Scientist: The target is a DUF6455 domain-containing protein from Rhodobacterales, possibly just one domain of it: MQDPEKLRKHAVLLDRMAEAVGVDMQQEILNGGRLTVGELGDAVLRCCECSDPGFCGSWLDAQKTGAMQTPSFCRNSEMMARLRVE

The starting binder is an antibody Fv, numbered sequentially along each chain: VH: QVQLQQPGAELVKPGASVKVSCKASGYISPSNGLYWVKQRPGQGLEWIGRIFPQIGLSNYNQKFKGKATLTVDKSSSTAYMQLSSLTSEDSAVYYCAIDLGVGGKTVFYWGQGTSVTVSS VL: DIVMTQSQKFMSTSVGDRVSVTCKASQNIRTRLAWYQQKPGQSPKALIYSATSRASGVPDRFTGSGSGTDFTLTISNVQSEDLAEYFCQQQWSTPLTFGAGTKLELK

In silico complex, binder last:
Amino acid sequence: MQDPEKLRKHAVLLDRMAEAVGVDMQQEILNGGRLTVGELGDAVLRCCECSDPGFCGSWLDAQKTGAMQTPSFCRNSEMMARLRVE
Amino acid sequence: QVQLQQPGAELVKPGASVKVSCKASGYISPSNGLYWVKQRPGQGLEWIGRIFPQIGLSNYNQKFKGKATLTVDKSSSTAYMQLSSLTSEDSAVYYCAIDLGVGGKTVFYWGQGTSVTVSS
Amino acid sequence: DIVMTQSQKFMSTSVGDRVSVTCKASQNIRTRLAWYQQKPGQSPKALIYSATSRASGVPDRFTGSGSGTDFTLTISNVQSEDLAEYFCQQQWSTPLTFGAGTKLELK
């Protein structure tokens, strides 16, 4: 938790995952609270606990047309699924 | 609804290799992982590795690196697990299972299993 | 590796009873836990995913509960076809790991 570079790396991975599945986290915060700033922070922390961030990066690099959902290894998969709805 | 078809049995000699197939019917998305699991008689289940068939990306349990190699043939919708340098410790039932969960959840659907017997 | 412990290797029960199978994770896995049923000569069948959600086609006498480290599969009104082995599996971290199983036997 106290490693700023790890936090930044995982914030980038989280943003890439959201983009890959068509979730605009910034808009979800701005447009009436489907995502709070606190929830975003928690999501970054969950991502920091990921057992294989390198594999996550490789999966993201392979996405050409966007995915319908996150892969099951993503610890934010339920959050992303909630934000994709409607 | 994806269905997985595996051969029922493979009889192989020590020191050889075997390639166990898992043919998928139905649509598989880039987010669907296909997993391989080992079960020895009277013993528990061990995860070997997974492959994402649409993109060919694989990841292994460290215990099985060098023993198992996962590949996919997209044209036949068939995943393969090759086991090398076979010993009696490799005699087991091997399952493929695919994660078809939605809503960010994991739900595995299993093939029927392939019994690999290593005997001289 | 996350160790999944099923402390009960065998459980004896009777038709109509209520039985609970327990599973403990060596670290917090949130709700990333599945329960499987395996009958002799068959592949595992998913019963419960995400700790509490019943898989499609699974009778409602099967109930999953728990989160974090302590999980329970409860079978109410046990039927003769429920004679099987039951495994838990964590899906939080690789390598994915399974409990050693609990065999349910009819008295």

What does the site look like?

Colleague: It spans helical target residues, including E49, F55, W59 and S77, and a loop stretch from Q69 to R75. Heavy F52 and L57 lie against the target's F55 and W59, heavy CDR3 reaches its Q69, S72, S77 and E78, and the light chain meets its E49 and S72 to S77 region. All structures and binding outcomes here come from computation, and none is measured.

Scientist: The first step is light S to D at position 93, in CDR3. Is that favourable or unfavourable for binding?

Colleague: Favourable, by prediction. The serine hydrogen-bonds to target R75. Aspartate makes that a salt bridge and adds a hydrogen bond to target S51, so a negative charge seems well suited here. This becomes the baseline.

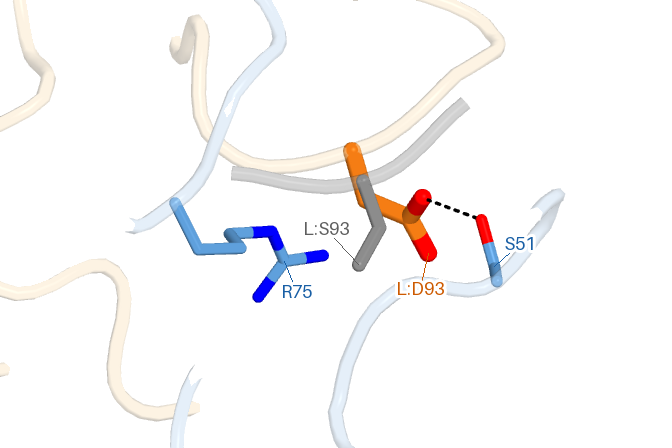
Light S to D at position 93 beside target S51 and R75, with the old side chain gray, the new one orange and target residues blue. In every panel, a dashed line is a polar contact in that particular model; the discussion ignores those that don't recur across predictions.

Scientist: Weaker or stronger with heavy I to V at position 55, in CDR2, plus heavy G to N at position 101, in CDR3?

Colleague: Predicted stronger. The shorter valine keeps touching target A62 but leaves W59. Asparagine trades the glycine's backbone hydrogen bond to target Q69 for packing there and a hydrogen bond to the target T70 backbone. Elsewhere, light W92 gains contact with target E49, while heavy K105 loses its salt bridge to target E78. Neither mutation can take sole credit, and both carry forward.

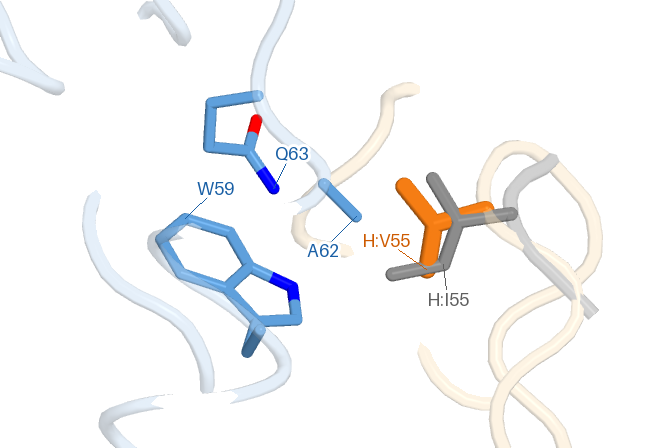
Heavy I to V at position 55, with target W59, A62 and Q63.

Scientist: Is heavy G to N at position 104, also in CDR3, likely to gain or lose affinity?

Colleague: It is predicted to lose a great deal. The glycine backbone hydrogen-bonds to target S77. Asparagine reaches target Q69 and A81 but gives up that bond. Perhaps the loop needs glycine's small size or flexibility to sit so close. The baseline stays.

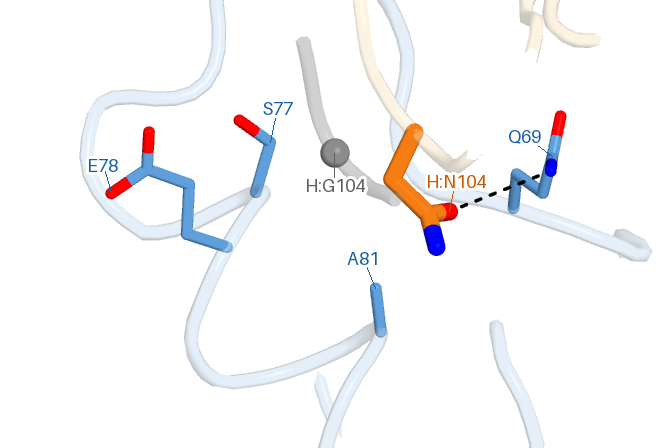
Heavy G to N at position 104, with target Q69, S77, E78 and A81.

Scientist: What happens to binding with heavy N to Y at position 101?

Colleague: It likely goes down, so the asparagine stays. Tyrosine spreads over target Q69, P71 and S72, and the hydrogen bond moves from the T70 backbone to that of S72. The contacts alone don't explain the loss, though a bulky ring may fit this loop poorly.

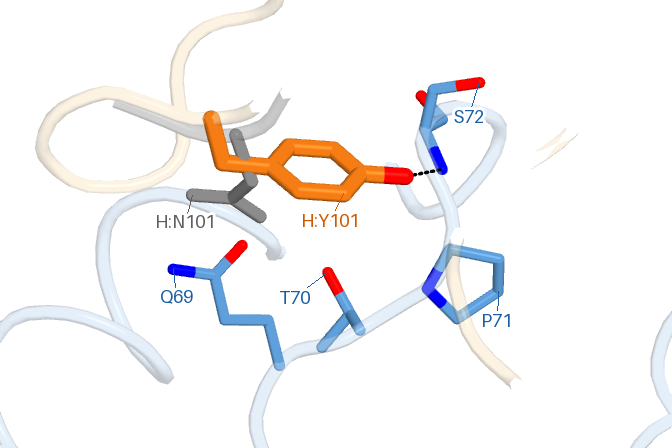
Heavy N to Y at position 101, with target Q69, T70, P71 and S72.

Scientist: Does light R to I at position 32, in CDR1, make the binder stickier?

Colleague: No, predicted binding is about unchanged. Arginine hydrogen-bonds to the backbone of target S72 and C74, but in the baseline it also sits near the positive target R75. Isoleucine makes no lasting contact, so losing the bonds and relieving the repulsion may cancel out. The baseline keeps arginine.

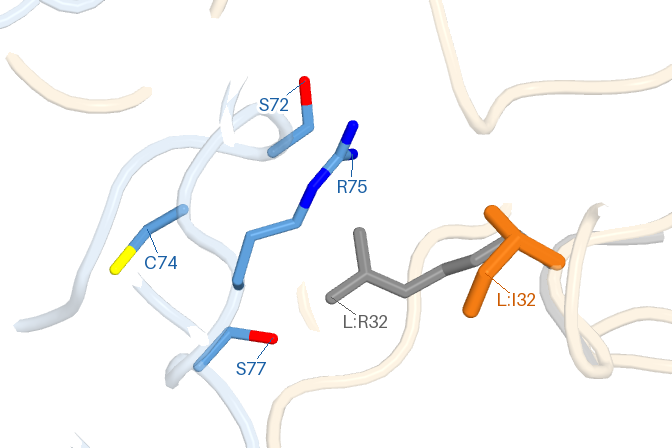
Light R to I at position 32, with target S72, C74, R75 and S77.

Scientist: How about heavy S to T at position 31, in CDR1: favourable or unfavourable?

Colleague: Unfavourable in the prediction, and it is dropped. Serine hydrogen-bonds to the target Q69 backbone. Threonine instead rests against target W59 and Q69, and neighbouring heavy P30 loses its backbone hydrogen bond to W59. The extra methyl group may nudge the loop out of position.

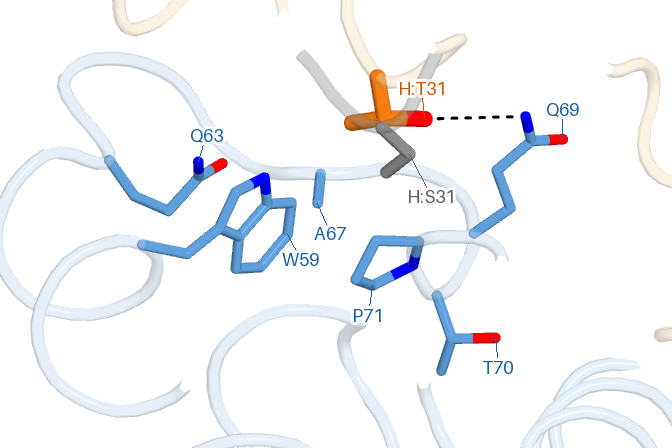
Heavy S to T at position 31, with target W59, Q63, A67, Q69, T70 and P71.

Scientist: Is the binder weaker or stronger with heavy D to G at position 99, in CDR3?

Colleague: Weaker, as modelled. Glycine cannot replace the aspartate's hydrogen bond to target S72, and heavy S31 also loses its bond to the target Q69 backbone. Leaving the S72 hydroxyl short of a partner plausibly costs something. The aspartate stays.

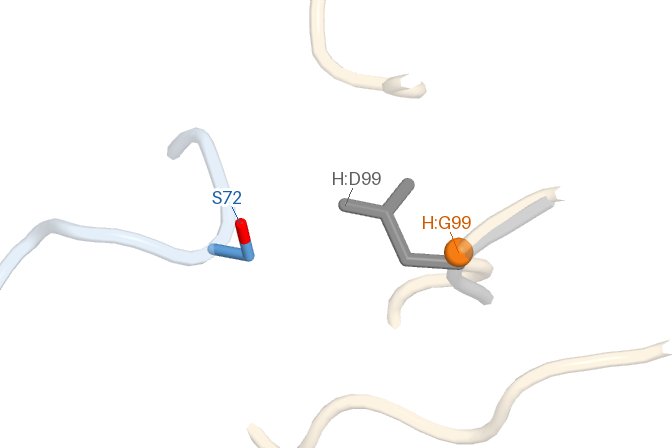
Heavy D to G at position 99, with target S72.

Scientist: Take heavy D to N at position 99 with heavy G to L at position 104. Does affinity rise or fall?

Colleague: It is expected to fall sharply, so neither is kept. Asparagine preserves the hydrogen bond to target S72. Leucine touches target A81, but the backbone bond to S77 disappears and heavy K105 comes off target E78. Given the earlier result at 104, I suspect the leucine, although this step doesn't isolate it.

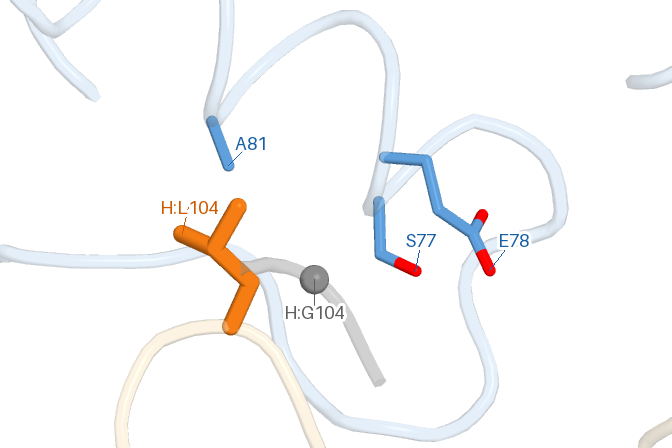
Heavy G to L at position 104, with target S77, E78 and A81.

Scientist: What does heavy P to V at position 30, in CDR1, do to binding?

Colleague: It likely stays put. The hydrogen bond to target W59 comes from the backbone, so valine makes it too. Added contact with target A67 brings no clear benefit, and proline remains in the baseline.

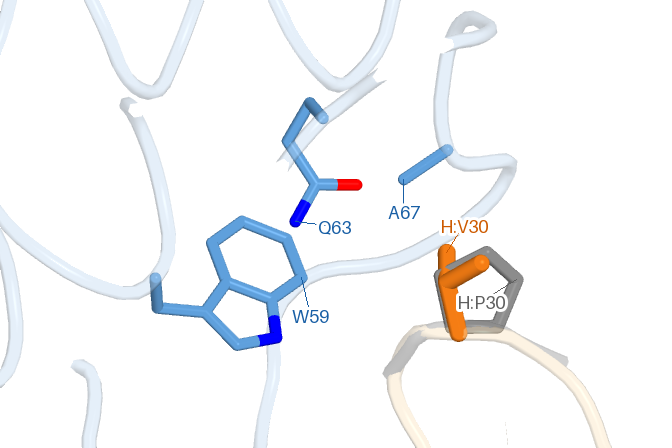
Heavy P to V at position 30, with target W59, Q63 and A67.

Scientist: Is the binder stickier with heavy N to Y at position 101 together with light R to D at position 32?

Colleague: No, likely far less sticky. Tyrosine now lies along target Q69, T70 and S77, hydrogen-bonding to T70 and S77, while heavy G104 loses its own bond to S77. Aspartate gives up the arginine's bonds to the target S72 and C74 backbone and only grazes R75, forming no salt bridge. The predicted loss exceeds that of tyrosine alone, suggesting the charge reversal adds harm in this pairing. Both are dropped.

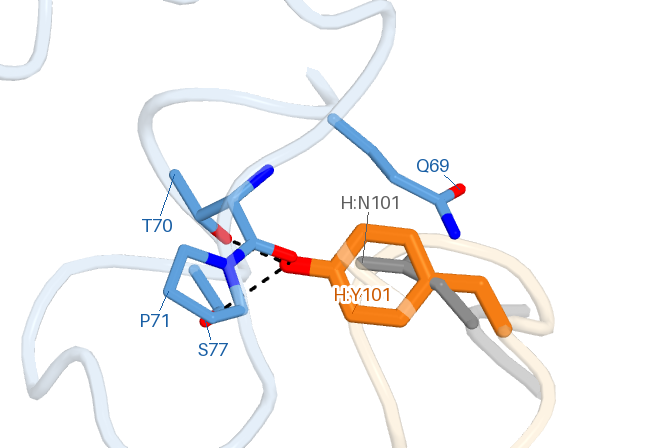
Heavy N to Y at position 101, with target Q69, T70, P71 and S77.

Scientist: Would you call heavy N to G at position 101, with light R to G at position 30 in CDR1, favourable or unfavourable?

Colleague: The prediction is unfavourable. Glycine at heavy 101 hardly reaches target Q69 and lacks the bond to the T70 backbone. Glycine at light 30 removes the salt bridge to target E49. Either loss could be responsible, and the baseline holds.

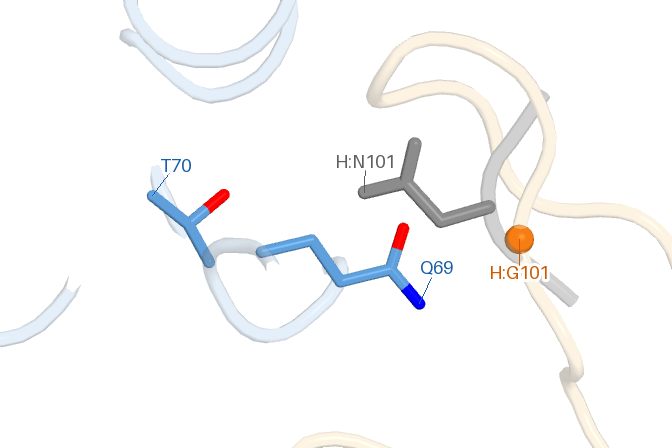
Heavy N to G at position 101, with target Q69 and T70.

Scientist: Weaker or stronger with heavy G to E at position 33, in CDR1, and heavy S to I at position 58, in CDR2?

Colleague: Computed to be stronger. Where glycine has no regular contact, glutamate hydrogen-bonds to target S72. It seems to take over from heavy Y35 and D99, which both lose their bonds to that serine. Heavy S31 also loses its bond to the target Q69 backbone. Position 58 only brushes target F55 before and after, so glutamate is the more visible explanation, but its effect isn't isolated. Both join the baseline.

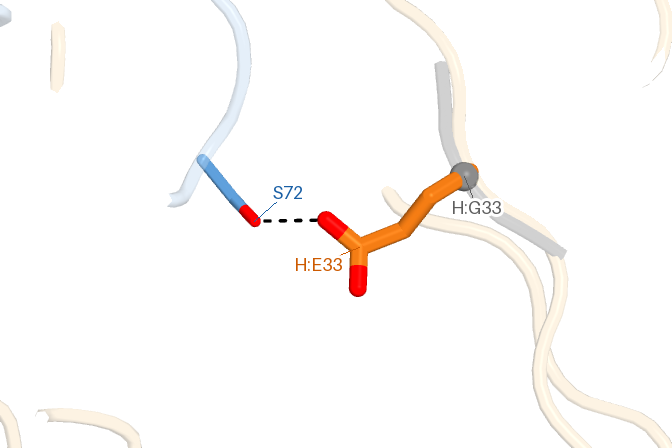
Heavy G to E at position 33, with target S72.

Scientist: Does affinity gain or lose from heavy V to S at position 55 and heavy N to S at position 101?

Colleague: Likely neither; predicted affinity holds. The serines make only faint contact with target A62 and Q69, where valine and asparagine pack, while heavy S31 regains its bond to the Q69 backbone. That may compensate, or the packing may matter little. The baseline is unchanged.

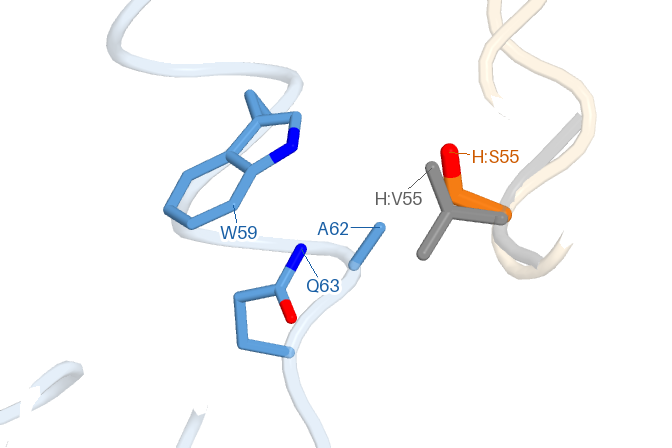
Heavy V to S at position 55, with target W59, A62 and Q63.

Scientist: What happens with heavy R to P at position 50, in CDR2, and heavy G to P at position 103, in CDR3?

Colleague: Predicted binding drops steeply. Both original residues only skim the target, R50 near its F55, S72 and F73, and G103 near its E78 and A81. With the prolines, the binder shifts its pose: P50 scarcely meets target F73, and P103 lands on target M68 and R84. Heavy N101, G104 and K105 lose their contacts with target Q69, S77 and E78, respectively. Proline restricts the backbone, so either mutation could distort the binding surface. Neither is kept.

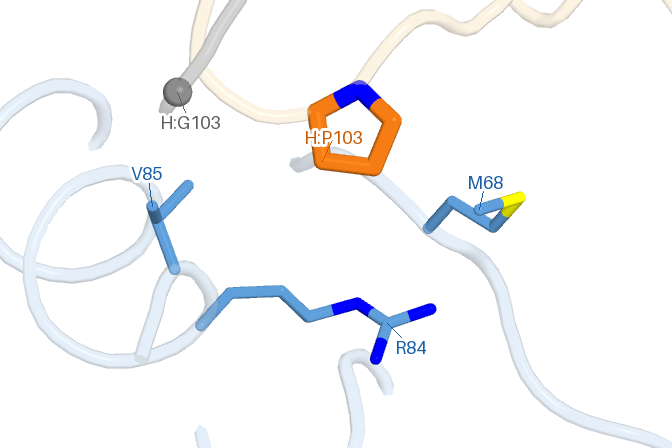
Heavy G to P at position 103, with target M68, R84 and V85 and the old binder laid onto the new pose.

Scientist: Is heavy G to V at position 104 likely to make the binder stickier?

Colleague: No, much less sticky in the prediction, so glycine stays. Valine touches target A81 at the expense of the backbone bond to S77, and heavy K105 and T106 pull away from target E78 and S72. Asparagine, leucine and valine all break the S77 bond, which suggests that a side chain here, polar or greasy, displaces the loop.

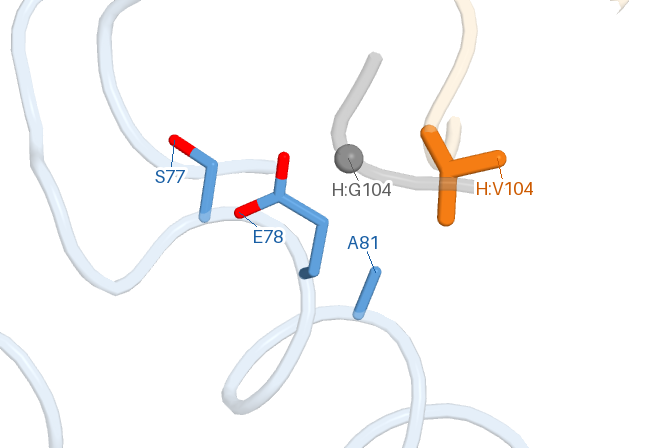
Heavy G to V at position 104, with target S77, E78 and A81.

Scientist: Is heavy F to Q at position 52 with heavy L to F at position 57, both in CDR2, favourable or unfavourable?

Colleague: Strongly unfavourable, as computed. F52 nestles among target F55, W59, P71 and F73, and glutamine abandons that hydrophobic patch to hydrogen-bond with target Q63. Phenylalanine at 57 keeps the leucine's contacts with target F55, S58 and W59. Losing the ring at 52 is the likelier cause, though the mutations come together. Both are dropped.

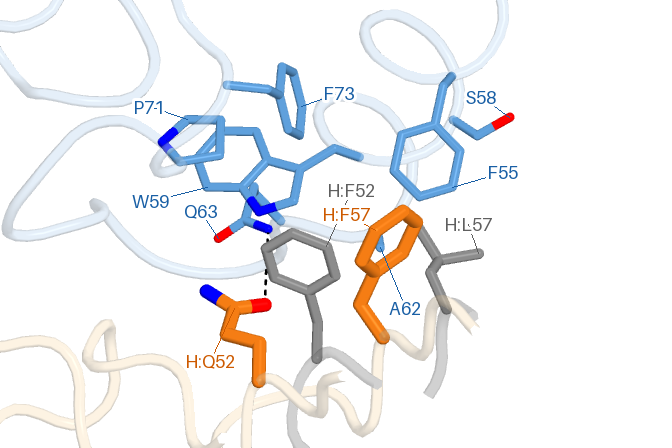
Heavy F to Q at position 52 and L to F at position 57, with target F55, S58, W59, A62, Q63, P71 and F73.

Scientist: Which design comes out best overall?

Colleague: The baseline carrying light D93 and heavy E33, V55, I58 and N101. It is predicted to bind far better than the start, with a confidently modelled interface: VH: QVQLQQPGAELVKPGASVKVSCKASGYISPSNELYWVKQRPGQGLEWIGRIFPQVGLINYNQKFKGKATLTVDKSSSTAYMQLSSLTSEDSAVYYCAIDLNVGGKTVFYWGQGTSVTVSS VL: DIVMTQSQKFMSTSVGDRVSVTCKASQNIRTRLAWYQQKPGQSPKALIYSATSRASGVPDRFTGSGSGTDFTLTISNVQSEDLAEYFCQQQWDTPLTFGAGTKLELK

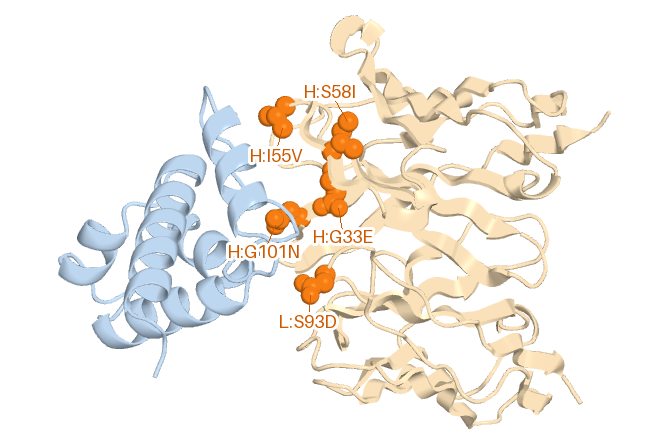
The final complex, with the target pale blue, the binder pale orange and side chains that differ from the start as orange spheres.

Scientist: So what does this target want from a binder?

Colleague: The predictions favour hydrophobic cover for the target patch around F55 and W59, supplied by an aromatic ring at heavy 52 with leucine at heavy 57. They favour glycine at heavy 104, whose backbone bonds to target S77, and aspartate at light 93 facing target R75 and S51. Target S72 appears to want a hydrogen-bond partner, here glutamate at heavy 33. Arginine at light 30 pairs with target E49, though its own contribution is uncertain. Heavy 101 seems suited to a small polar residue, while heavy 30, heavy 55 and light 32 tolerate some change.

They argue against a side chain at heavy 104, tyrosine at heavy 101 and threonine at heavy 31. From paired mutations, they also caution against prolines at heavy 50 and 103, aspartate at light 32 and a polar replacement for the ring at heavy 52.